The binder covers a mostly helical surface on a helix-turn-helix transcriptional regulator from Nocardiaceae, where nonpolar side chains lie among charged ones. All structures and binding outcomes described here are computer predictions, and none has been measured.

Target sequence: MTQDEPKMGHGLGAEMPQSGVRGFSPQALDDAMRRKGAGRDDLADAIGVSRQSVGSWVAGRSVPTPALLVSAARWLDLSPADLAPVPADRLRIADLRVRAGLTQREAAEALDVGSTTITEVERGRRQFKSELGERMAEIYGVDYSIIDAAWKRTVAARQARLDSL

Starting design, a 64-residue minibinder: NPPRITPELLAELKQAAREEIYRQFAPSFAAVGDNPQAQIKLRIQRLREIMKAYSYLDDLAAAQ

Computed backbone of the complex, before any changes:
Amino acid sequence: MTQDEPKMGHGLGAEMPQSGVRGFSPQALDDAMRRKGAGRDDLADAIGVSRQSVGSWVAGRSVPTPALLVSAARWLDLSPADLAPVPADRLRIADLRVRAGLTQREAAEALDVGSTTITEVERGRRQFKSELGERMAEIYGVDYSIIDAAWKRTVAARQARLDSL
Amino acid sequence: NPPRITPELLAELKQAAREEIYRQFAPSFAAVGDNPQAQIKLRIQRLREIMKAYSYLDDLAAAQ
């Protein structure tokens, strides 16, 4: 499955900006592979993808899926945060899902909600009751306070974008 | 008549059920260590058990 690349602005390409791994750093990946002495073939074999996929990530032409990000990080003895270094005080809800290794669809299934619920929550367009927040904390493997803080940042980012229009 | 399961008691019962389910899953989490794919699978399974318990308790409270 081809991964979406982030794109500035409001483009309508097949790869939507909000469906990828936010903050994925091709440089961080390349540096980590060099430190391990691993070539592209080595990582590809370890996590079950083609050499071409790894090359595309390193070149910045695509981003790994959340599951592949987590697998790559684990094999490199790193965390997802090391490969997608969003600072802890800037994490949004979508970042927590990605770090759990889940696509939006997988998260919706695990949380027993519709896919549009996850999409709208992650865009800051839909509030949720504490019950869903508790399920997110459970599935994403973080304290509820981390969910709450990430939600506030998600809403704040939406508001800032609206204010800039 | 006052309800047999007050909202406060319902919350206590849910917390107790959650704690028991966490205890039941602890050996499984210990067995998989920091394997991320195994951990997410266990978190999903554990949540499903918690939601079943909560649904049962909600039904009991509603039936009184």

The binder's second helix lies across the target's V70, L102, A110 and I139 and also meets S71, R74, R135, E138 and G141. Its first helix reaches target E138, and the connecting loop reaches target R74. Every swap is in the binder, and each variant is made from and compared with the incumbent, the best design so far.

The first variant is D34E/L47F. In the loop, D34 forms a salt bridge with target R74, while L47 in the second helix rests against target R135, E138 and I139. The variant is predicted to bind more weakly, and no reliable bound arrangement emerges. Both swaps keep the chemistry but add size, so either may spoil a close fit.

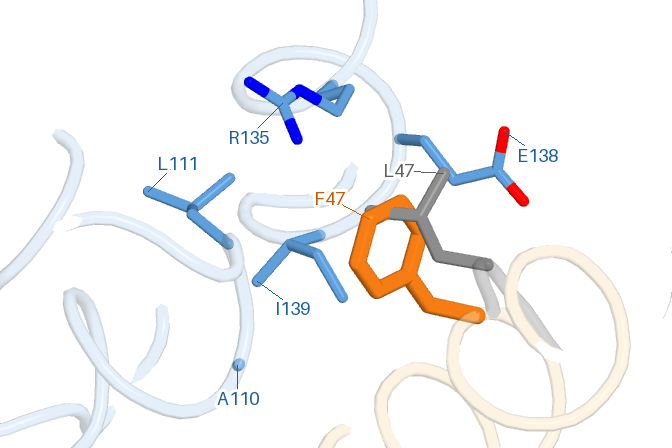
L47F, with the old side chain in gray, the new one in orange, and target A110, L111, R135, E138 and I139 in blue. Only one of the repeated predictions is pictured each time, with dashes for its possible hydrogen bonds; only those that persist from model to model count as bonds in the text.

R18N/Y22H alters the first helix, where R18 makes a salt bridge with target E138 and Y22 both hydrogen-bonds to that glutamate and lies against it. The pair is expected to reduce affinity. Its placement on the target is uncertain, though the shorter side chains plausibly fall short of the carboxylate.

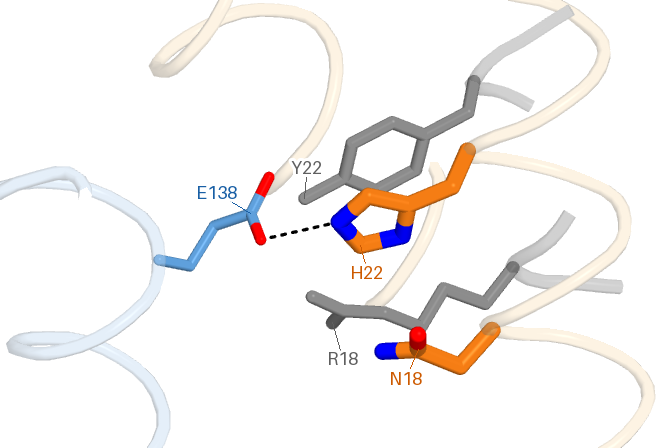
Y22H and R18N beside target E138.

R46M replaces a second-helix arginine that also pairs with target E138. This single swap is predicted to destabilize the complex greatly, leaving no dependable pose. Methionine keeps much of arginine's length but none of its charge, which suggests that the salt bridge is what matters here.

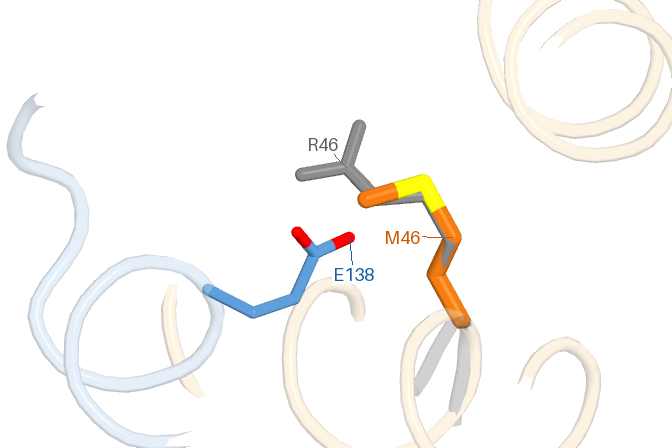
R46M near target E138, with the variant laid onto the incumbent's pose.

D34Q/I40S changes the loop partner of target R74 along with a second-helix isoleucine that sits on target L102 and I139. The result is predicted to bind far more weakly and cannot be placed with confidence. Serine probably covers the nonpolar patch poorly, while glutamine gives up the charge that complements R74.

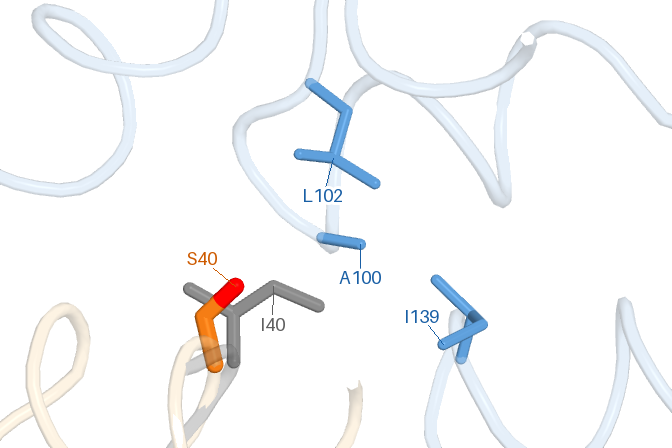
I40S, superimposed on the incumbent's pose, with target A100, L102 and I139.

In D34Q/I50N, the same swap opposite target R74 accompanies one at I50, a second-helix residue that only grazes target E138. The combination is predicted to diminish binding, and its contacts are unresolved. Loss of the loop's charge could be responsible, as could asparagine's low tendency to form a helix. The drop is smaller than with D34Q/I40S, hinting that I40S is the costlier companion.

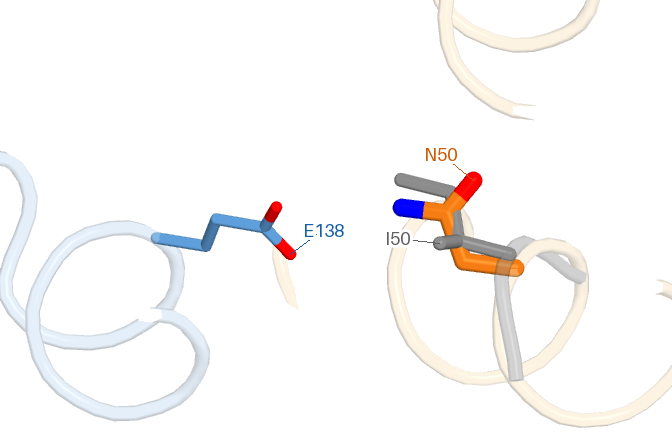
I50N next to target E138.

L47Q acts alone on the leucine that lies against target R135, E138 and I139. It is expected to reduce affinity, and no trustworthy pose results. A polar amide is probably a poor substitute for leucine against I139 and the hydrocarbon stems of the charged target residues.

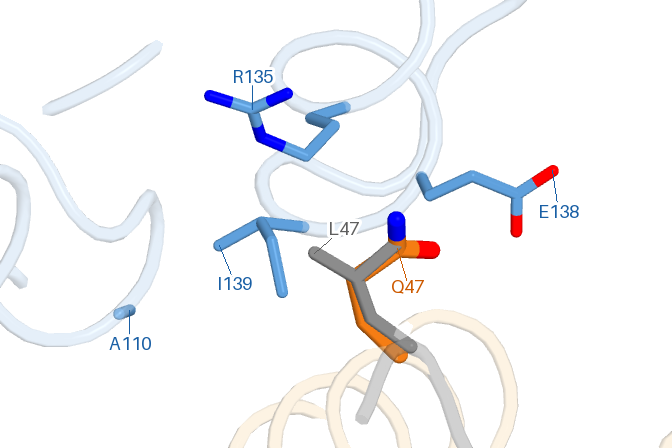
L47Q among target A110, R135, E138 and I139.

R18G/I44V removes the first-helix side chain that bridges to target E138 and trims I44, which touches target A110 and I139 from the second helix. The variant is predicted to destabilize the complex. G18 makes no lasting contact, and V44 keeps A110 but no longer reaches I139. Binder Y22 also stops lying against E138. The cost may come from thinner packing, the missing salt bridge, or a helix loosened by glycine.

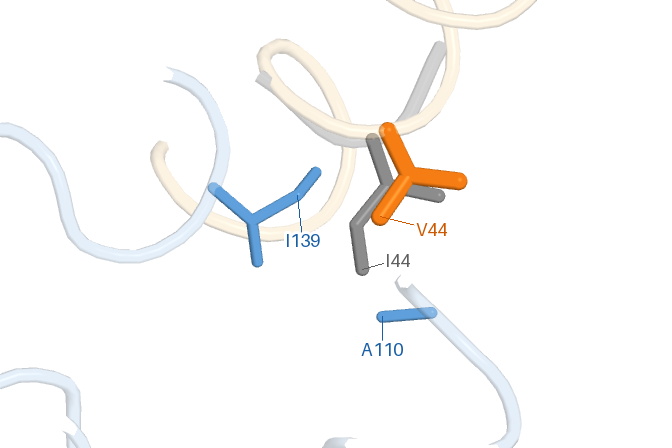
I44V facing target A110 and I139.

D34K/R43E reverses the charges of D34, the partner of target R74, and R43, a second-helix residue lying along target I139 and G141. Together the swaps are predicted to diminish binding sharply, with no well-defined complex. Repulsion is a reasonable guess, since the lysine would face R74 and the glutamate would sit near target E138.

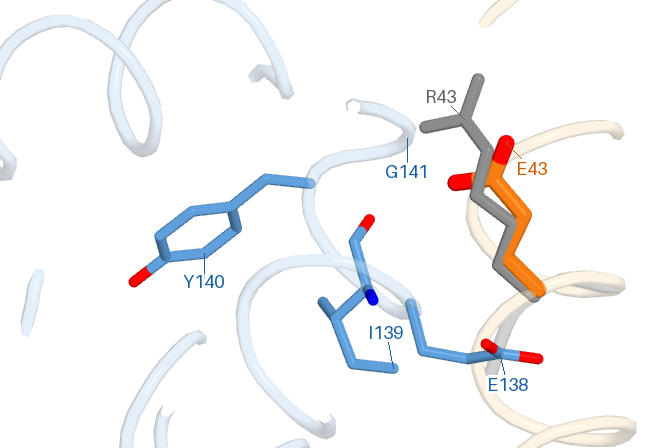
R43E, overlaid on the incumbent's pose, with target E138, I139, Y140 and G141.

P36Y replaces the proline near the start of the second helix, which nestles against target V70 and R74. The variant is predicted to bind more weakly, and its position is unclear. Tyrosine may be too large for this spot, or the binder may depend on proline's rigidity where loop turns into helix.

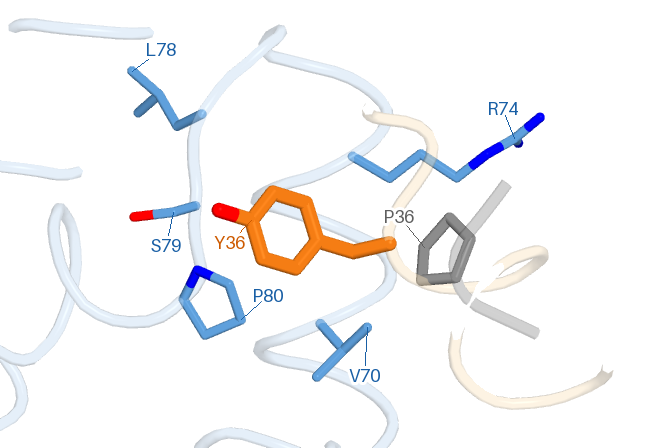
P36Y with target V70, R74, L78, S79 and P80.

A11P/A62E changes an alanine in each helix, neither in regular contact with the target. The pair is predicted to boost binding and becomes the incumbent. The new residues also stay off the target, so direct contacts do not explain the gain. Proline might reshape the first helix and glutamate shifts the overall charge, but neither can be credited separately.

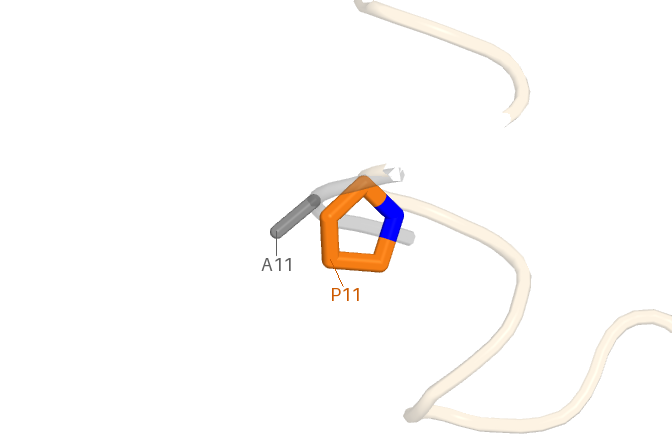
A11P, with no target residue close enough to be drawn.

L47H/M51D, made on this new background, replaces the leucine against target R135, E138 and I139 and a methionine one turn along that now only brushes R135. It is expected to reduce affinity greatly. H47 still touches R135 and I139 and hydrogen-bonds to E138, while D51 stays at the fringe of R135. Binder R46, however, loses its salt bridge with E138. In light of R46M, the new hydrogen bond may be poor compensation for that loss.

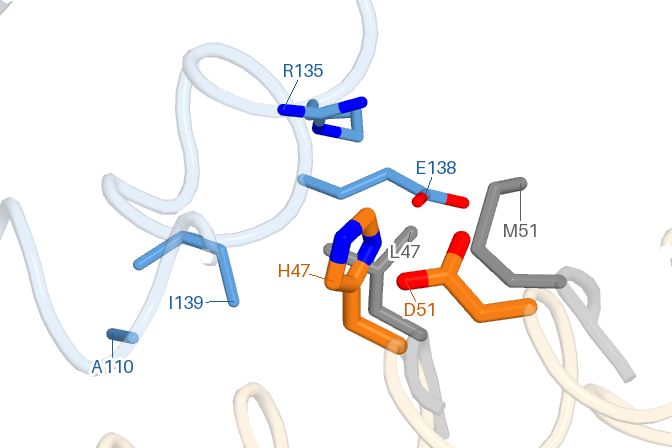
L47H and M51D with target A110, R135, E138 and I139.

R43N/R46Y exchanges two arginines. In the incumbent, R43 hydrogen-bonds to the backbone of target I139 and rests on G141, while R46 pairs with target E138. The variant is predicted to bind much more weakly and finds no convincing pose. Losing R46 could be enough to explain this, so the cost of R43N remains unknown.

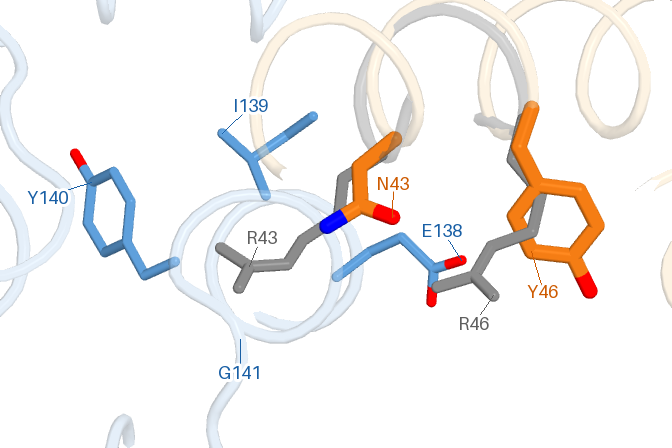
R43N and R46Y, laid onto the incumbent's pose, with target E138, I139, Y140 and G141.

Q37V/L47Y alters Q37, which hydrogen-bonds to target S71 from early in the second helix, and the leucine on target R135, E138 and I139. The swaps are predicted to destabilize the complex severely, and the new contacts cannot be read reliably. Valine's side chain cannot make the hydrogen bond, and tyrosine, like phenylalanine earlier, may be too bulky at position 47.

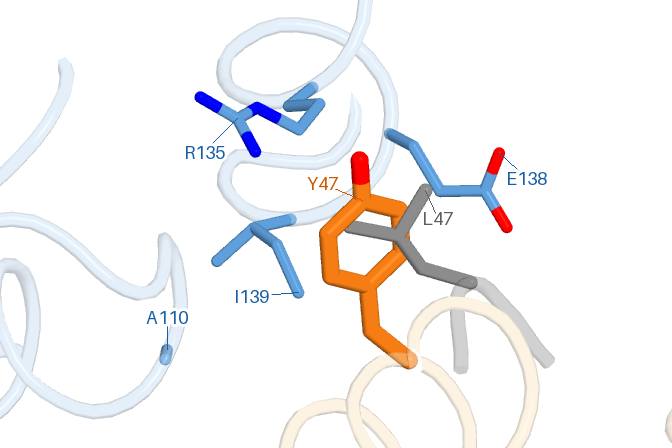
L47Y beside target A110, R135, E138 and I139.

Y22N/R48H concerns hydrogen bonds, from Y22 to target E138 and from R48, in the incumbent's second helix, to the backbone of target E109 and A110. The variant is predicted to diminish binding. N22 has no persistent partner, and H48 keeps only the bond to A110. Both replacements are shorter, so lost reach is a likely cause.

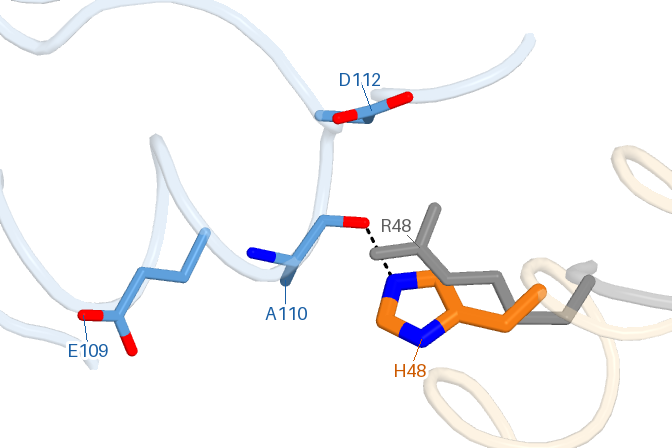
R48H near target E109, A110 and D112.

D34E/R48Q lengthens the acid paired with target R74 and neutralizes the arginine bonded to the backbone of target E109 and A110. This is expected to reduce affinity. Neither new residue holds on to the target, and binder N35 loses its contact with R74 as well. Negative charge alone seems insufficient to keep the loop seated, although R48Q may share the blame.

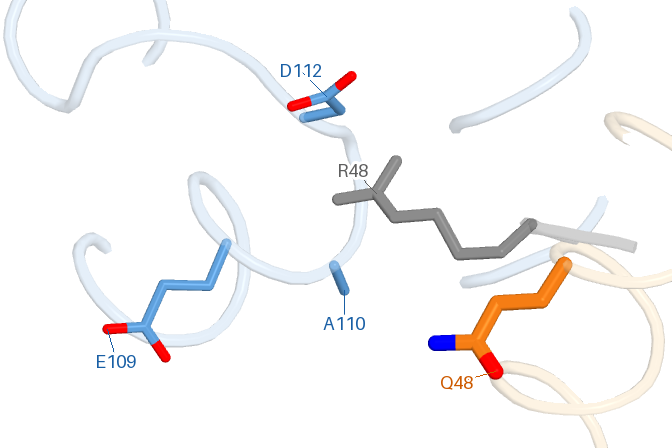
R48Q with target E109, A110 and D112.

D34N/I44Y changes the aspartate facing target R74 and the isoleucine on target A110 and I139. The variant is predicted to bind far more weakly, with no credible bound geometry. Asparagine keeps aspartate's shape but cannot form a salt bridge, and tyrosine may crowd a site that accommodates isoleucine.

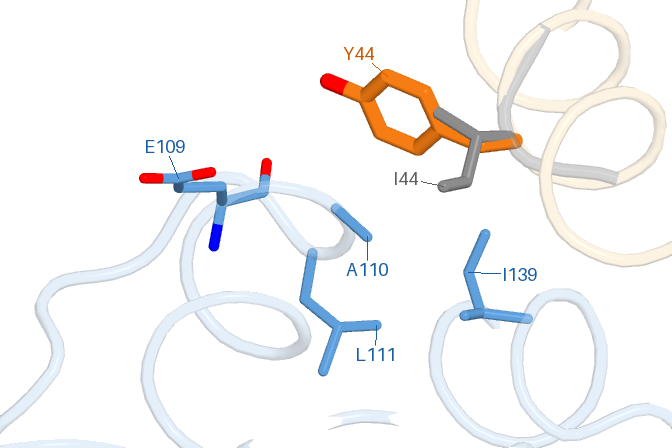
I44Y, superimposed on the incumbent's pose, with target E109, A110, L111 and I139.

I50R/E62A replaces the isoleucine that skims target E138 and returns position 62, which has no steady partner, to alanine. The pair is predicted to stabilize the complex and is carried forward alongside A11P. R50 forms a salt bridge with E138, while A62 stays off the target. Elsewhere, binder R18 loses its bridge to E138 and D34 gains a backbone hydrogen bond to target R74. The new charge pair is the likeliest source of the gain, though I50R is not tested alone.

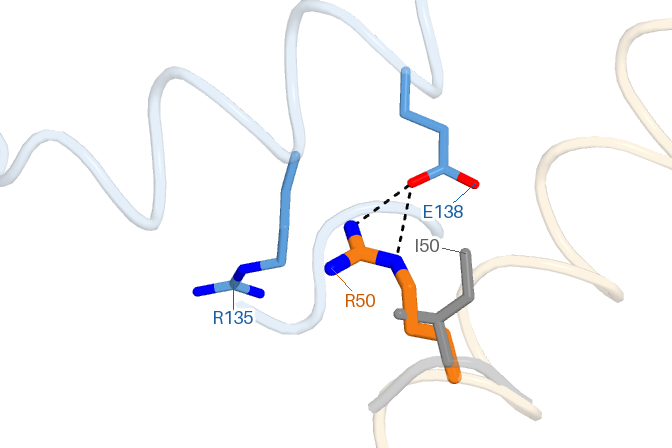
I50R beside target R135 and E138.

I40L moves a branch in the side chain that sits on target L102 and I139. The swap is expected to enhance affinity and joins the incumbent. L40 rests on L102 and no longer on I139, so added contact is not the explanation. Leucine may fit the patch more comfortably, or its stronger preference for helices may steady the binder.

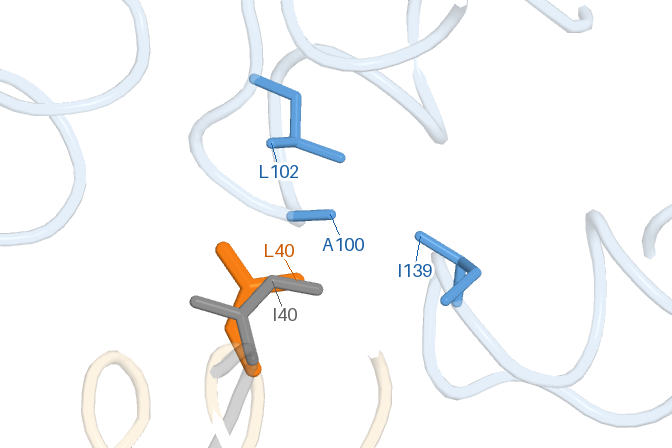
I40L with target A100, L102 and I139.

L40Y/L47V enlarges the leucine on target L102 and shrinks the one on target R135, E138 and I139. It is predicted to diminish binding greatly, and the binder has no settled position. Tyrosine may overfill its site, while valine may be too short to span the other. Their effects cannot be separated.

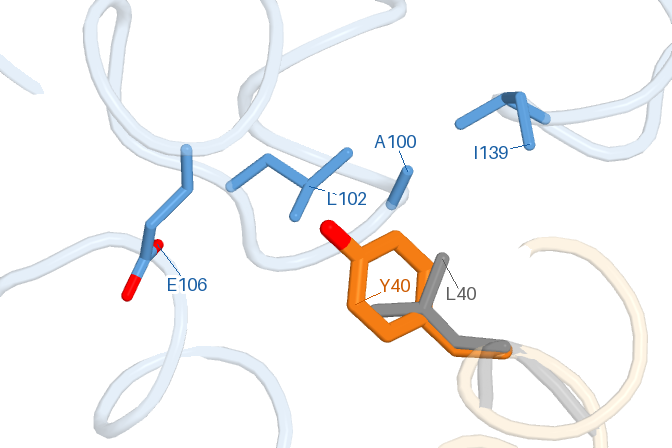
L40Y, overlaid on the incumbent's pose, with target A100, L102, E106 and I139.

The best design overall carries A11P/I40L/I50R. It is predicted to bind far more tightly than the starting design, and its interface is modelled with confidence.

Final sequence: NPPRITPELLPELKQAAREEIYRQFAPSFAAVGDNPQAQLKLRIQRLRERMKAYSYLDDLAAAQ

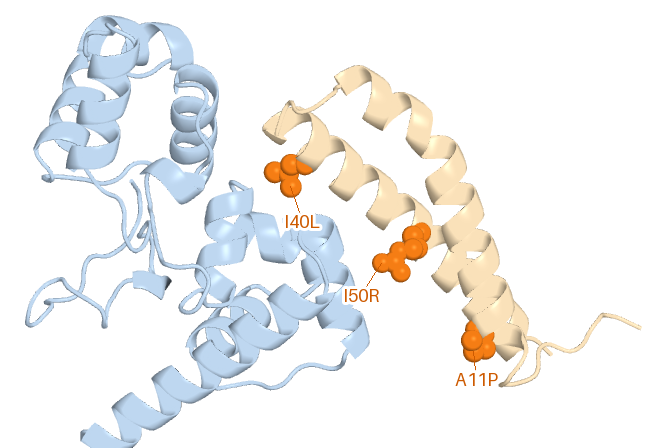
The whole final complex, with the target in pale blue, the binder in pale orange, and side chains that differ from the start as orange spheres.

The predictions favor a binder that surrounds target E138 with positive charge and hydrogen-bond donors. Binder R46 has the clearest support, joined by R50 and Y22, while R43 bonds to the backbone of target E138 and I139. Beside these, the second helix does best with medium-sized aliphatic side chains: L40 on target L102, I44 on target A110 and I139, and L47 across target R135, E138 and I139, with M51 also touching R135. At the loop end, the favored arrangement has binder D34, N35 and P36 gathered around target R74, P36 also on target V70, and Q37 bonded to target S71. Binder P11 and R48 are reasonable to keep, though neither is a steady contact in the final complex and both are changed only in pairs.

Single swaps argue against methionine at 46, glutamine at 47 and tyrosine at 36. With less certainty, paired swaps suggest that predicted binding also suffers from aromatic rings at 40, 44 or 47, from smaller side chains at those positions, from an acid at 43, and from replacing D34, even with glutamate.